# Mutations in a nanobody directed at a DUF3861 family protein

The target is a DUF3861 family protein from Pseudomonadota.

Target sequence: MQMRQYRYRVTLEQLTDSHGVPTDRKPLQFEVGNHDDIISVVTWIRSRGDFSSQAEAAAFGVGLKLFGGAILANKDDPLLSSFLPQLYQFVKDFKAGSSDIQGKE

Starting nanobody, numbered sequentially: QVQLVQSGGGLVQAGGSLRLSCAASVRLNEAYFVGWYRQAPGKQRELVADISGDGSAKYADSGKGRFTISRDNAKNTVYLQMNRLKPEDTAVYYCHALNAPHFLDDAWGQGTQVTVSS

Computed backbone of the complex, before any changes:
């Protein structure tokens, strides 16, 4: 058994519809692996103060790592694999604190 | 834990060239993304250039056409070749490496001063 990934159970519970009306929908639940300790990543992001709330920082960190994990799990898909360098460029710049605007050659 | 050791900075006249080196303590395989950043006094750190694990390079506008980033797999070293240097290129230059699957596994070089006299 390979012990190189953390295992997560993700539960997404919709609290209200788009109009603020409470819902009673079955939560979306799934299990997934990731090379990172996502909880530690979120803690680091929160300590930077880049986001206006703790919830925004958490959503950013969890979203980033789950999205990246999905791309890594599908390297044989040309669309997903072609984005991986851009994703890692973004992560590197985010961690460096750079705000330089990219996009022109 | 990756460690980065920089070399190659110094004082140069405008129009001159310098080559910066960033040597890593571990093999820089395709998971490592390496970038060069600079910080002038009183300014925020900014990206200069980066190179992905597959050798693809990207450049900030400030050095585009004058700077070239490259990597030498045999030496675990990333280079920044800087040509036609201008006084506004004066800054401390830092390399940064991220072991991309591991968000918290990154490192900075110690910094090297580049001074361009007019």
């Amino acid at each position: 058994m390979q012990m190189r990934q953390y295992r997560y159970r993700v539960t997404l519970e919709q609290l209200t519809d788009s109009h603020g009306v409470p819902t009673d929908r079955k939560p979306l639940q799934f299990e997934v692996g990731n090379h990172d300790d996502i909880i530690s990543v979120v803690t680091w992001i929160r300590s930077r103060g880049d986001f206006s709330s703790q919830a925004e920082a958490a959503a950013f960190g969890v979203g980033l790592k789950l999205f990246g994990g999905a791309i890594l799990a599908n390297k044989d898909d040309p669309l997903l694999s072609s984005f991986l360098p851009q994703l890692y460029q973004f992560v590197k710049d985010f961690k460096a604190g750079s705000s330089d605007i990219q996009g022109k050659e | 834990q990756v460690q980065l050791v920089q070399s190659g900075g110094g004082l140069v006249q405008a129009g001159g060239s310098l080559r910066l080196s960033c040597a890593a303590s571990v093999r820089l395989n395709e998971a490592y993304f390496v970038g060069w950043y600079r910080q002038a006094p009183g300014k925020q750190r900014e990206l200069v250039a980066d190179i992905s694990g597959d050798g693809s390079a990207k450049y900030a506008d400030s050095g585009k056409g004058r700077f070239t980033i490259s990597r030498d797999n045999a030496k675990n070293t990333v280079y920044l070749q800087m040509n036609r240097l201008k006084p506004e290129d004066t800054a401390v230059y830092y390399c940064h490496a991220l072991n991309a699957p591991h968000f918290l596994d990154d490192a900075w070089g110690q910094g090297t001063q580049v001074t361009v006299s007019s």

All structures and outcomes here are computed predictions, untested by experiment.

## CDR2 and CDR3

The first mutant changes binder Asp50 to Tyr, Ser52 to Ala and Asp106 to Thr. The aspartates form salt bridges with target Lys92 and Lys95, respectively; Ser52 has no stable partner. This variant is predicted to be a far weaker binder than the start, which remains the current lead. No reliable complex emerges, possibly because both charge pairs are removed.

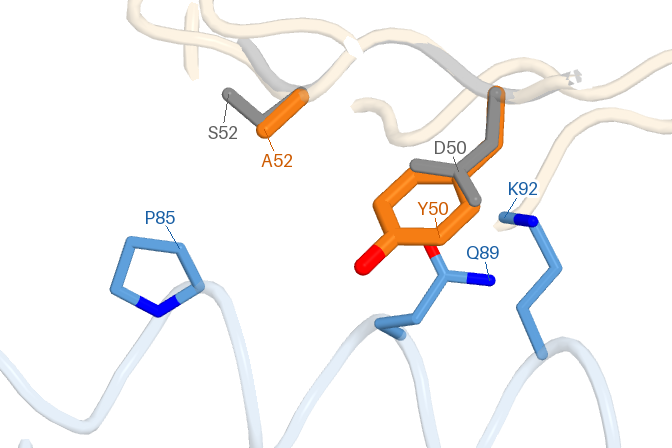
Asp50 to Tyr and Ser52 to Ala overlaid on the earlier pose (old side chains gray, new orange), near target Gln89 and Lys92 (blue). Only one of the repeated predictions is pictured each time, with dashes for its possible hydrogen bonds; a bond that most other predictions lack is treated as absent in the text.

Ala100 to Leu and Pro101 to Ala replace residues that touch target Tyr88 and hydrogen-bond to target Lys65, respectively. Once they are introduced, predicted binding becomes much tighter, and this mutant takes the lead. The pose shifts: Leu100 meets target Leu72, Leu87, Tyr88 and Val91, while Ala101 touches target His35. Filling a hydrophobic pocket plausibly helps, though neither mutation is tested alone.

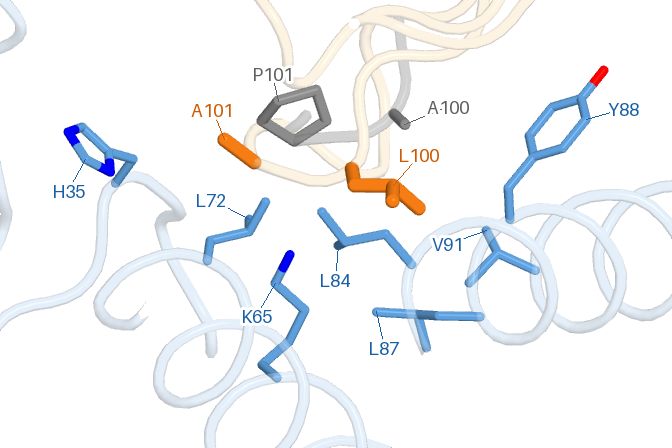
Ala100 to Leu and Pro101 to Ala, near target His35, Leu72 and Tyr88.

Next come Asn29 to Trp, His102 to Arg and Phe103 to Ile. Asn29 lacks stable contacts, His102 touches target His35, and Phe103 lies against target residues including Val41, Trp44 and Val91. The variant is expected to bind better and becomes the current lead. Trp29 covers target Met1 through Met3, Arg102 adds a hydrogen bond to the target's Arg4 backbone, and Ile103 covers less surface. Engaging the target's N-terminus may explain the gain.

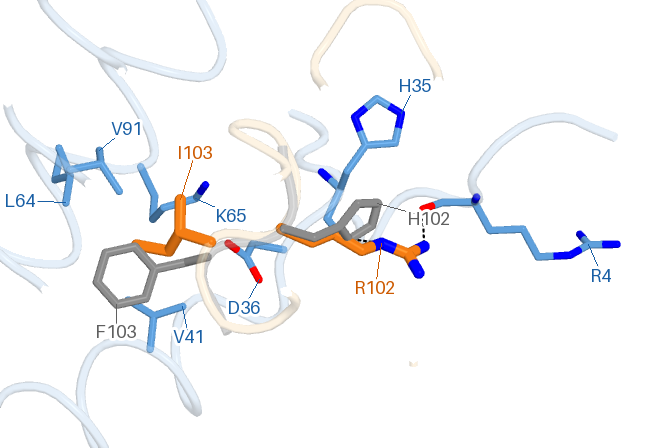
Phe103 to Ile and His102 to Arg, near target Arg4, His35 and Val41.

## Around target Tyr88 and His35

Phe33 to Ile, Leu98 to Trp and Leu100 to Ile alter three residues surrounding target Tyr88. Swapped into the current lead, they impair predicted binding. Ile33 loses target Leu84 and Pro85, and Trp98 loses target Lys95, while Ile100 retains leucine's partners. Reduced packing is a likely cause.

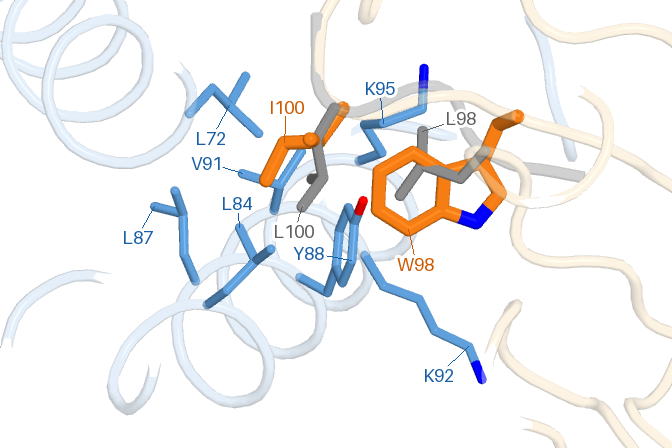
Leu100 to Ile and Leu98 to Trp, near target Tyr88 and Lys95.

Asp50 to Ser and Leu104 to Val shorten residues resting on target Tyr88 and on target Val41 and Trp44, respectively. The mutant is modelled as a much weaker binder. Ser50 has no lasting contact and Val104 only grazes the target, suggesting that reach matters at one or both sites.

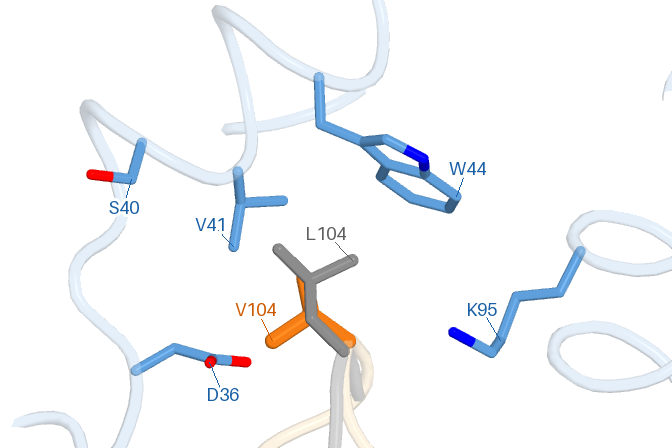
Leu104 to Val, near target Val41 and Trp44.

Phe33 to His and Leu98 to Pro, both beside target Tyr88, accompany Arg102 to Ser, beside target His35. With these introduced, predicted binding becomes far weaker. No dependable pose is found; proline may distort the base of CDR3, but the cause is unresolved.

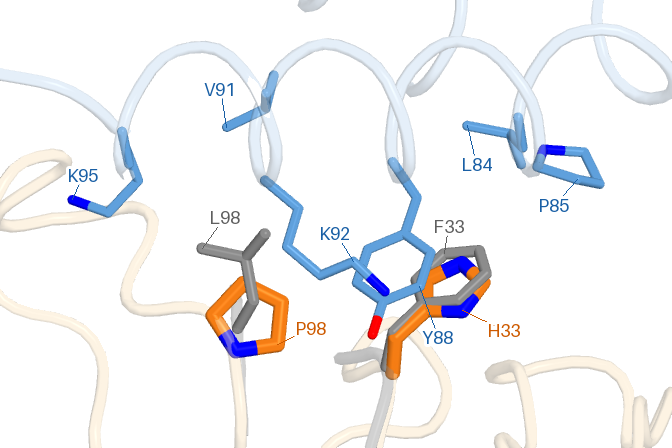
Phe33 to His and Leu98 to Pro overlaid on the earlier pose, near target Pro85 and Tyr88.

Phe33 to Ile, Leu100 to Tyr and Leu104 to Glu replace residues touching target Pro85, Leu72 and Trp44, respectively. This variant is computed to bind far worse. Its placement is uncertain, although a crowded pocket and a charge against nonpolar surface could both contribute.

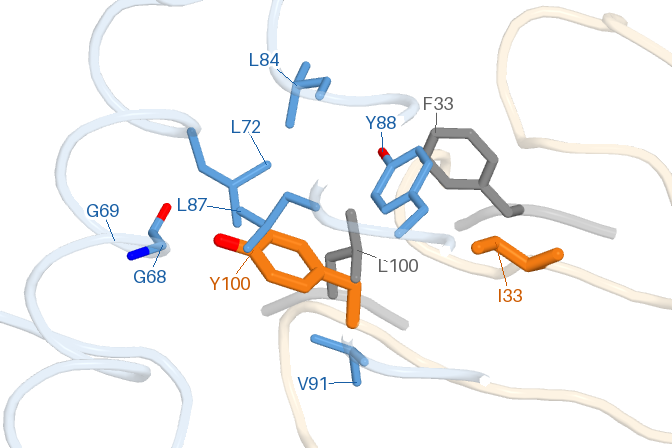
Leu100 to Tyr and Phe33 to Ile, near target Leu72, Leu84 and Tyr88.

Phe33 to Met removes a ring lying on target Leu84, Pro85 and Tyr88, while Arg102 to Gln changes a hydrogen-bond partner of target Arg4 and His35. In the current lead, the pair impairs modelled binding. Met33 retains only target Tyr88, and Gln102 loses the bond to target Arg4; either loss could matter.

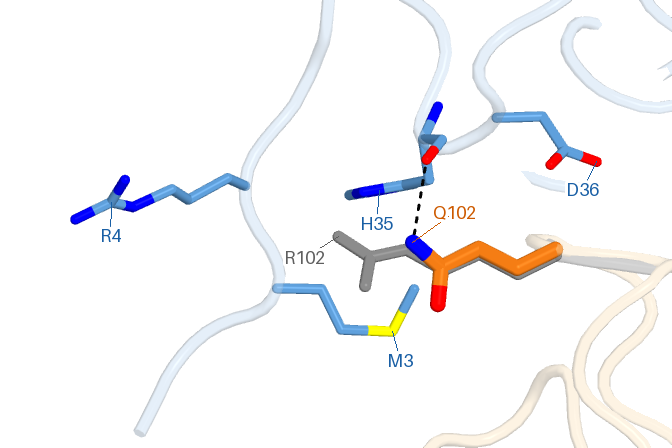
Arg102 to Gln, near target Arg4 and His35.

Leu98 to Trp and Leu100 to Tyr enlarge two neighbours of target Tyr88 and Val91. The result is a much weaker predicted binder. Tyr100 hydrogen-bonds to target Tyr88 but loses target Lys65, Leu87 and Val91, and binder Phe33 also sheds contacts. The rings may be too bulky to seat together.

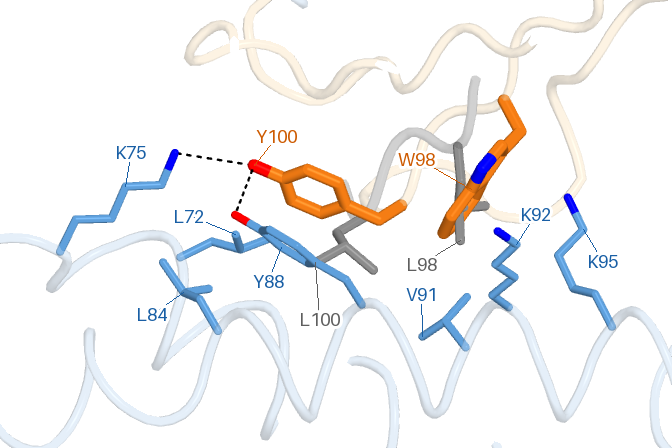
Leu100 to Tyr and Leu98 to Trp, near target Leu72, Tyr88 and Val91.

Phe33 to Leu and Leu100 to Met, both against target Tyr88, join Ala101 to Gln, against target His35. Once they are made, expected affinity drops sharply. Met100 and Gln101 preserve their predecessors' contacts, whereas Leu33 loses target Leu84 and Pro85, again suggesting a role for the aromatic ring.

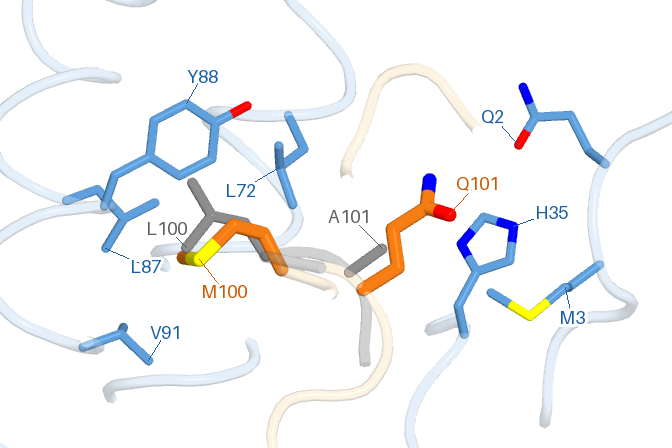
Leu100 to Met and Ala101 to Gln, near target His35, Leu72 and Tyr88.

Ala31 to Ser changes a residue that brushes target Leu72, and Phe33 to Trp enlarges the ring over target Leu84, Pro85 and Tyr88. The variant is predicted to bind better and is carried forward as the current lead. Trp33 keeps those partners, Ser31 grazes target Met3, and the binder's Ala101 backbone gains a hydrogen bond to target Lys65. The broader ring may pack more fully, though serine could contribute.

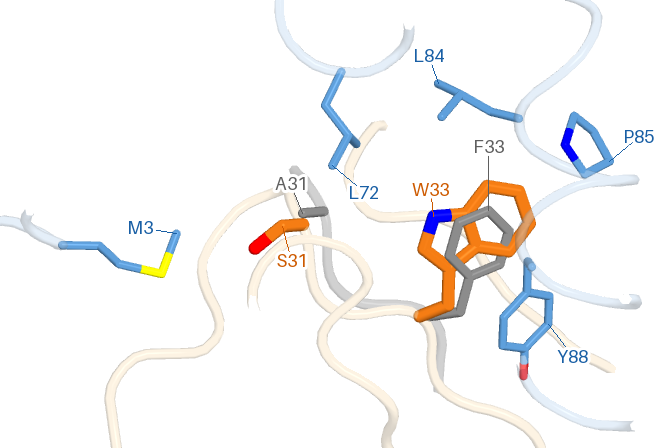
Phe33 to Trp and Ala31 to Ser, near target Met3, Pro85 and Tyr88.

## The pocket around binder position 100

Asn99 to Ser alters a marginal contact with target Met3, and Leu100 to Ile reshapes the pocket's occupant. Placed in the current lead, they reduce predicted binding. Ile100 misses target Val91, and binder Ala101 loses its backbone hydrogen bond to target Asp36. Branching near the backbone may suit this pocket less well.

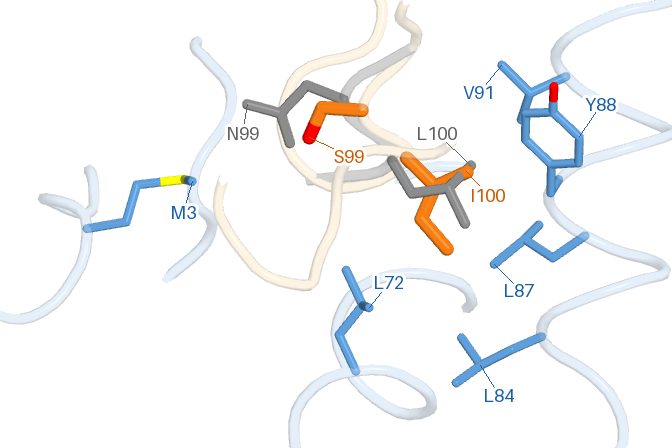
Leu100 to Ile and Asn99 to Ser, near target Met3, Leu72 and Val91.

Val34 to Phe, at a residue skimming target Tyr88, is paired with Leu100 to Val in the pocket. This mutant is modelled as a weaker binder. Phe34 remains peripheral and Val100 touches only target Tyr88, so valine probably underfills the site.

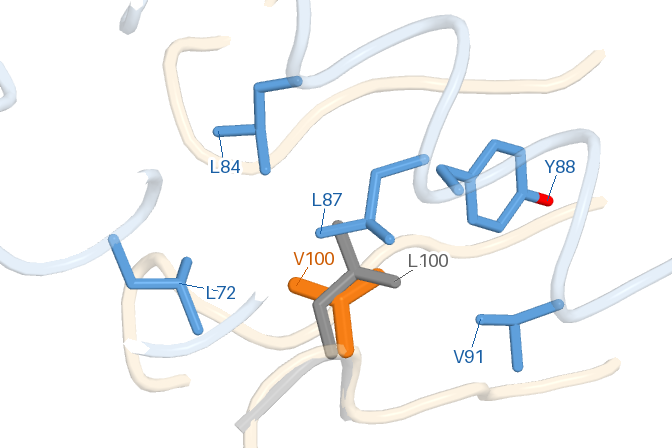
Leu100 to Val, near target Leu72, Leu87 and Tyr88.

Leu100 to Glu and Ile103 to Gln replace two nonpolar neighbours of target Val91. With both present, computed binding becomes far weaker. No convincing pose remains, consistent with the cost of burying charged or polar groups in hydrophobic sites.

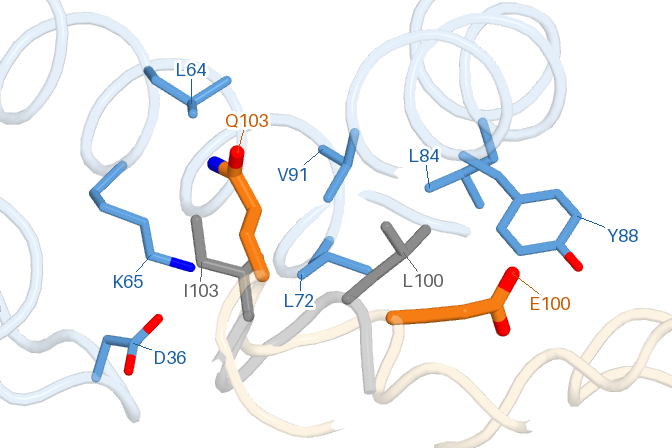
Ile103 to Gln and Leu100 to Glu overlaid on the earlier pose, near target Lys65, Leu72 and Val91.

Leu100 to Val returns to the pocket alongside Ile103 to Val and Leu104 to Phe, both at contacts with target Val41. The variant is expected to bind worse. Val103 and Phe104 stay engaged, but Val100 loses target Lys65, Leu72 and Val91, again suggesting incomplete filling.

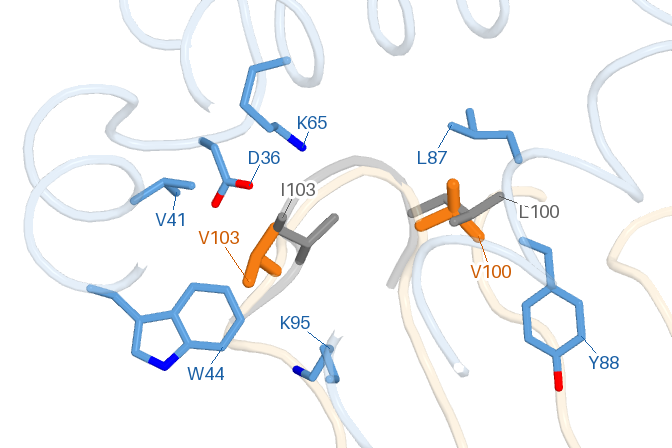
Ile103 to Val and Leu100 to Val, near target Val41, Trp44 and Tyr88.

## CDR1 at the target's N-terminus, with CDR3

Trp29 to Phe, Glu30 to Asp and Ser31 to Thr modify CDR1. Trp29 covers the target's first three residues, Glu30 pairs with target Lys75, and Ser31 brushes target Met3. Swapped into the current lead, the mutations leave predicted binding about the same and are not retained. Phe29 and Asp30 keep the same partners and Thr31 rests on target Met3, so similar chemistry apparently suffices.

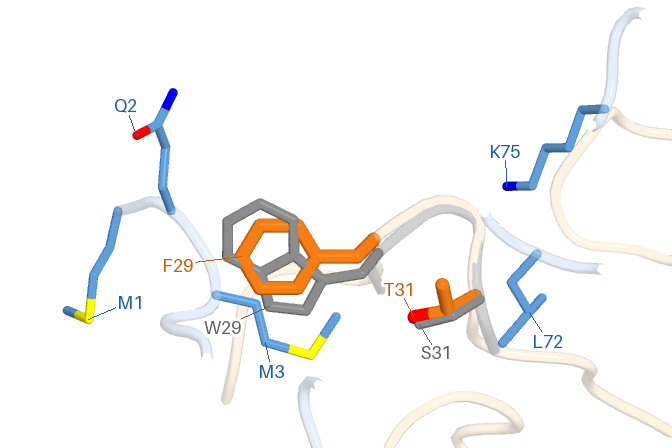
Trp29 to Phe and Ser31 to Thr, near target Met1, Gln2 and Met3.

Trp29 to Leu and Leu100 to Trp exchange the side chains at the target's N-terminus and pocket. The mutant is a far weaker predicted binder. Leu29 keeps only target Met3. Trp100 gains contacts, but binder Trp33 leaves target Leu84, Pro85 and Tyr88, suggesting that the new ring displaces it.

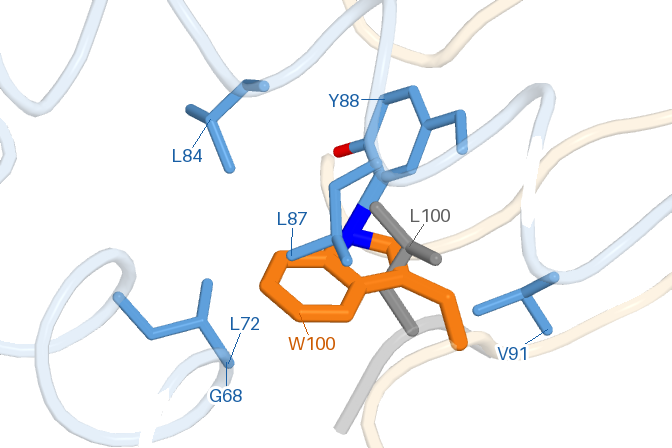
Leu100 to Trp, near target Leu72, Leu84 and Tyr88.

Trp29 to Gln, Leu98 to Ile and Ala101 to Met alter contacts with the target's N-terminus, Val91 and His35, respectively. Once they are introduced, modelled binding weakens. Gln29 scarcely reaches the target, Ile98 trades target Val91 and Lys95 for Lys92, and Met101 loses the hydrogen bond to target Lys65. Any of these could contribute.

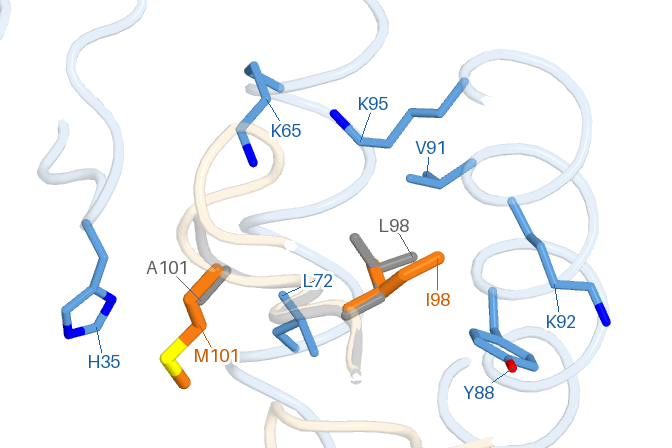
Ala101 to Met and Leu98 to Ile, near target His35, Lys65 and Val91.

Trp29 to Phe, Lys58 to Asn and Leu98 to Phe change a contact with the target's N-terminus, an unengaged residue and a neighbour of target Tyr88. The variant is predicted to bind much worse. Phe98 stays packed, but Phe29 disengages and binder Glu30 loses its salt bridge. Since Phe29 is tolerated in an earlier mutant, bulk at position 98 may be shifting CDR1.

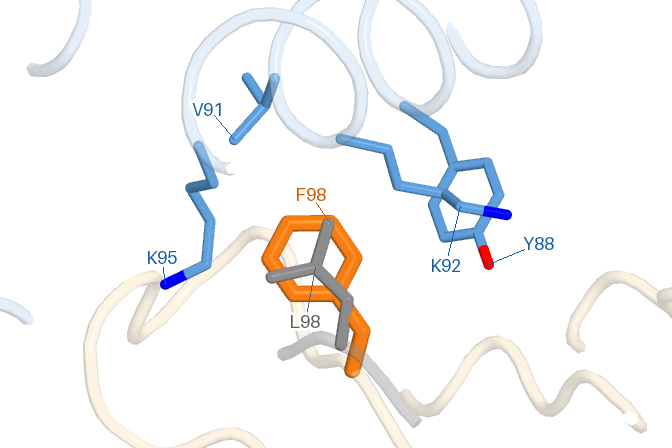
Leu98 to Phe, near target Tyr88, Val91 and Lys95.

## The whole interface

The best design carries Trp29, Ser31, Trp33, Leu100, Ala101, Arg102 and Ile103, and is predicted to bind far better than the start, with a confidently modelled interface.

Final sequence: QVQLVQSGGGLVQAGGSLRLSCAASVRLWESYWVGWYRQAPGKQRELVADISGDGSAKYADSGKGRFTISRDNAKNTVYLQMNRLKPEDTAVYYCHALNLARILDDAWGQGTQVTVSS

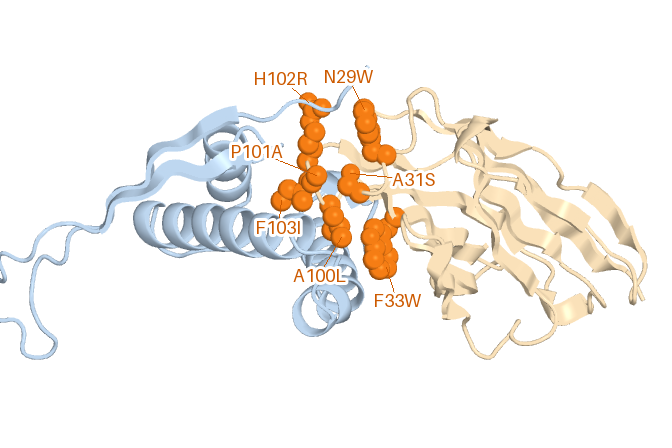
The final complex, with the target pale blue, the binder pale orange and mutated side chains as orange spheres.

The predictions favor a closely fitted hydrophobic CDR3. Binder Leu100 fills the pocket formed by target Leu72, Leu87, Tyr88 and Val91, with binder Leu98 alongside, while Ile103 and Leu104 cover the surface around target Val41. The backbone of binder residues 100, 101 and 103 supplies hydrogen bonds to target Asp36, Lys65 and Lys95, and binder Arg102 rests against target His35.

Around this core, they favor a large aromatic at binder position 33, an aromatic at 29, and acidic residues at 30 and 106 facing target Lys75 and Lys95. They disfavor shorter, beta-branched, aromatic or charged residues at 100, rings at 98, aliphatic residues at 33, and polar groups at 103 or 104. Because every mutant combines mutations, these individual preferences remain inferences.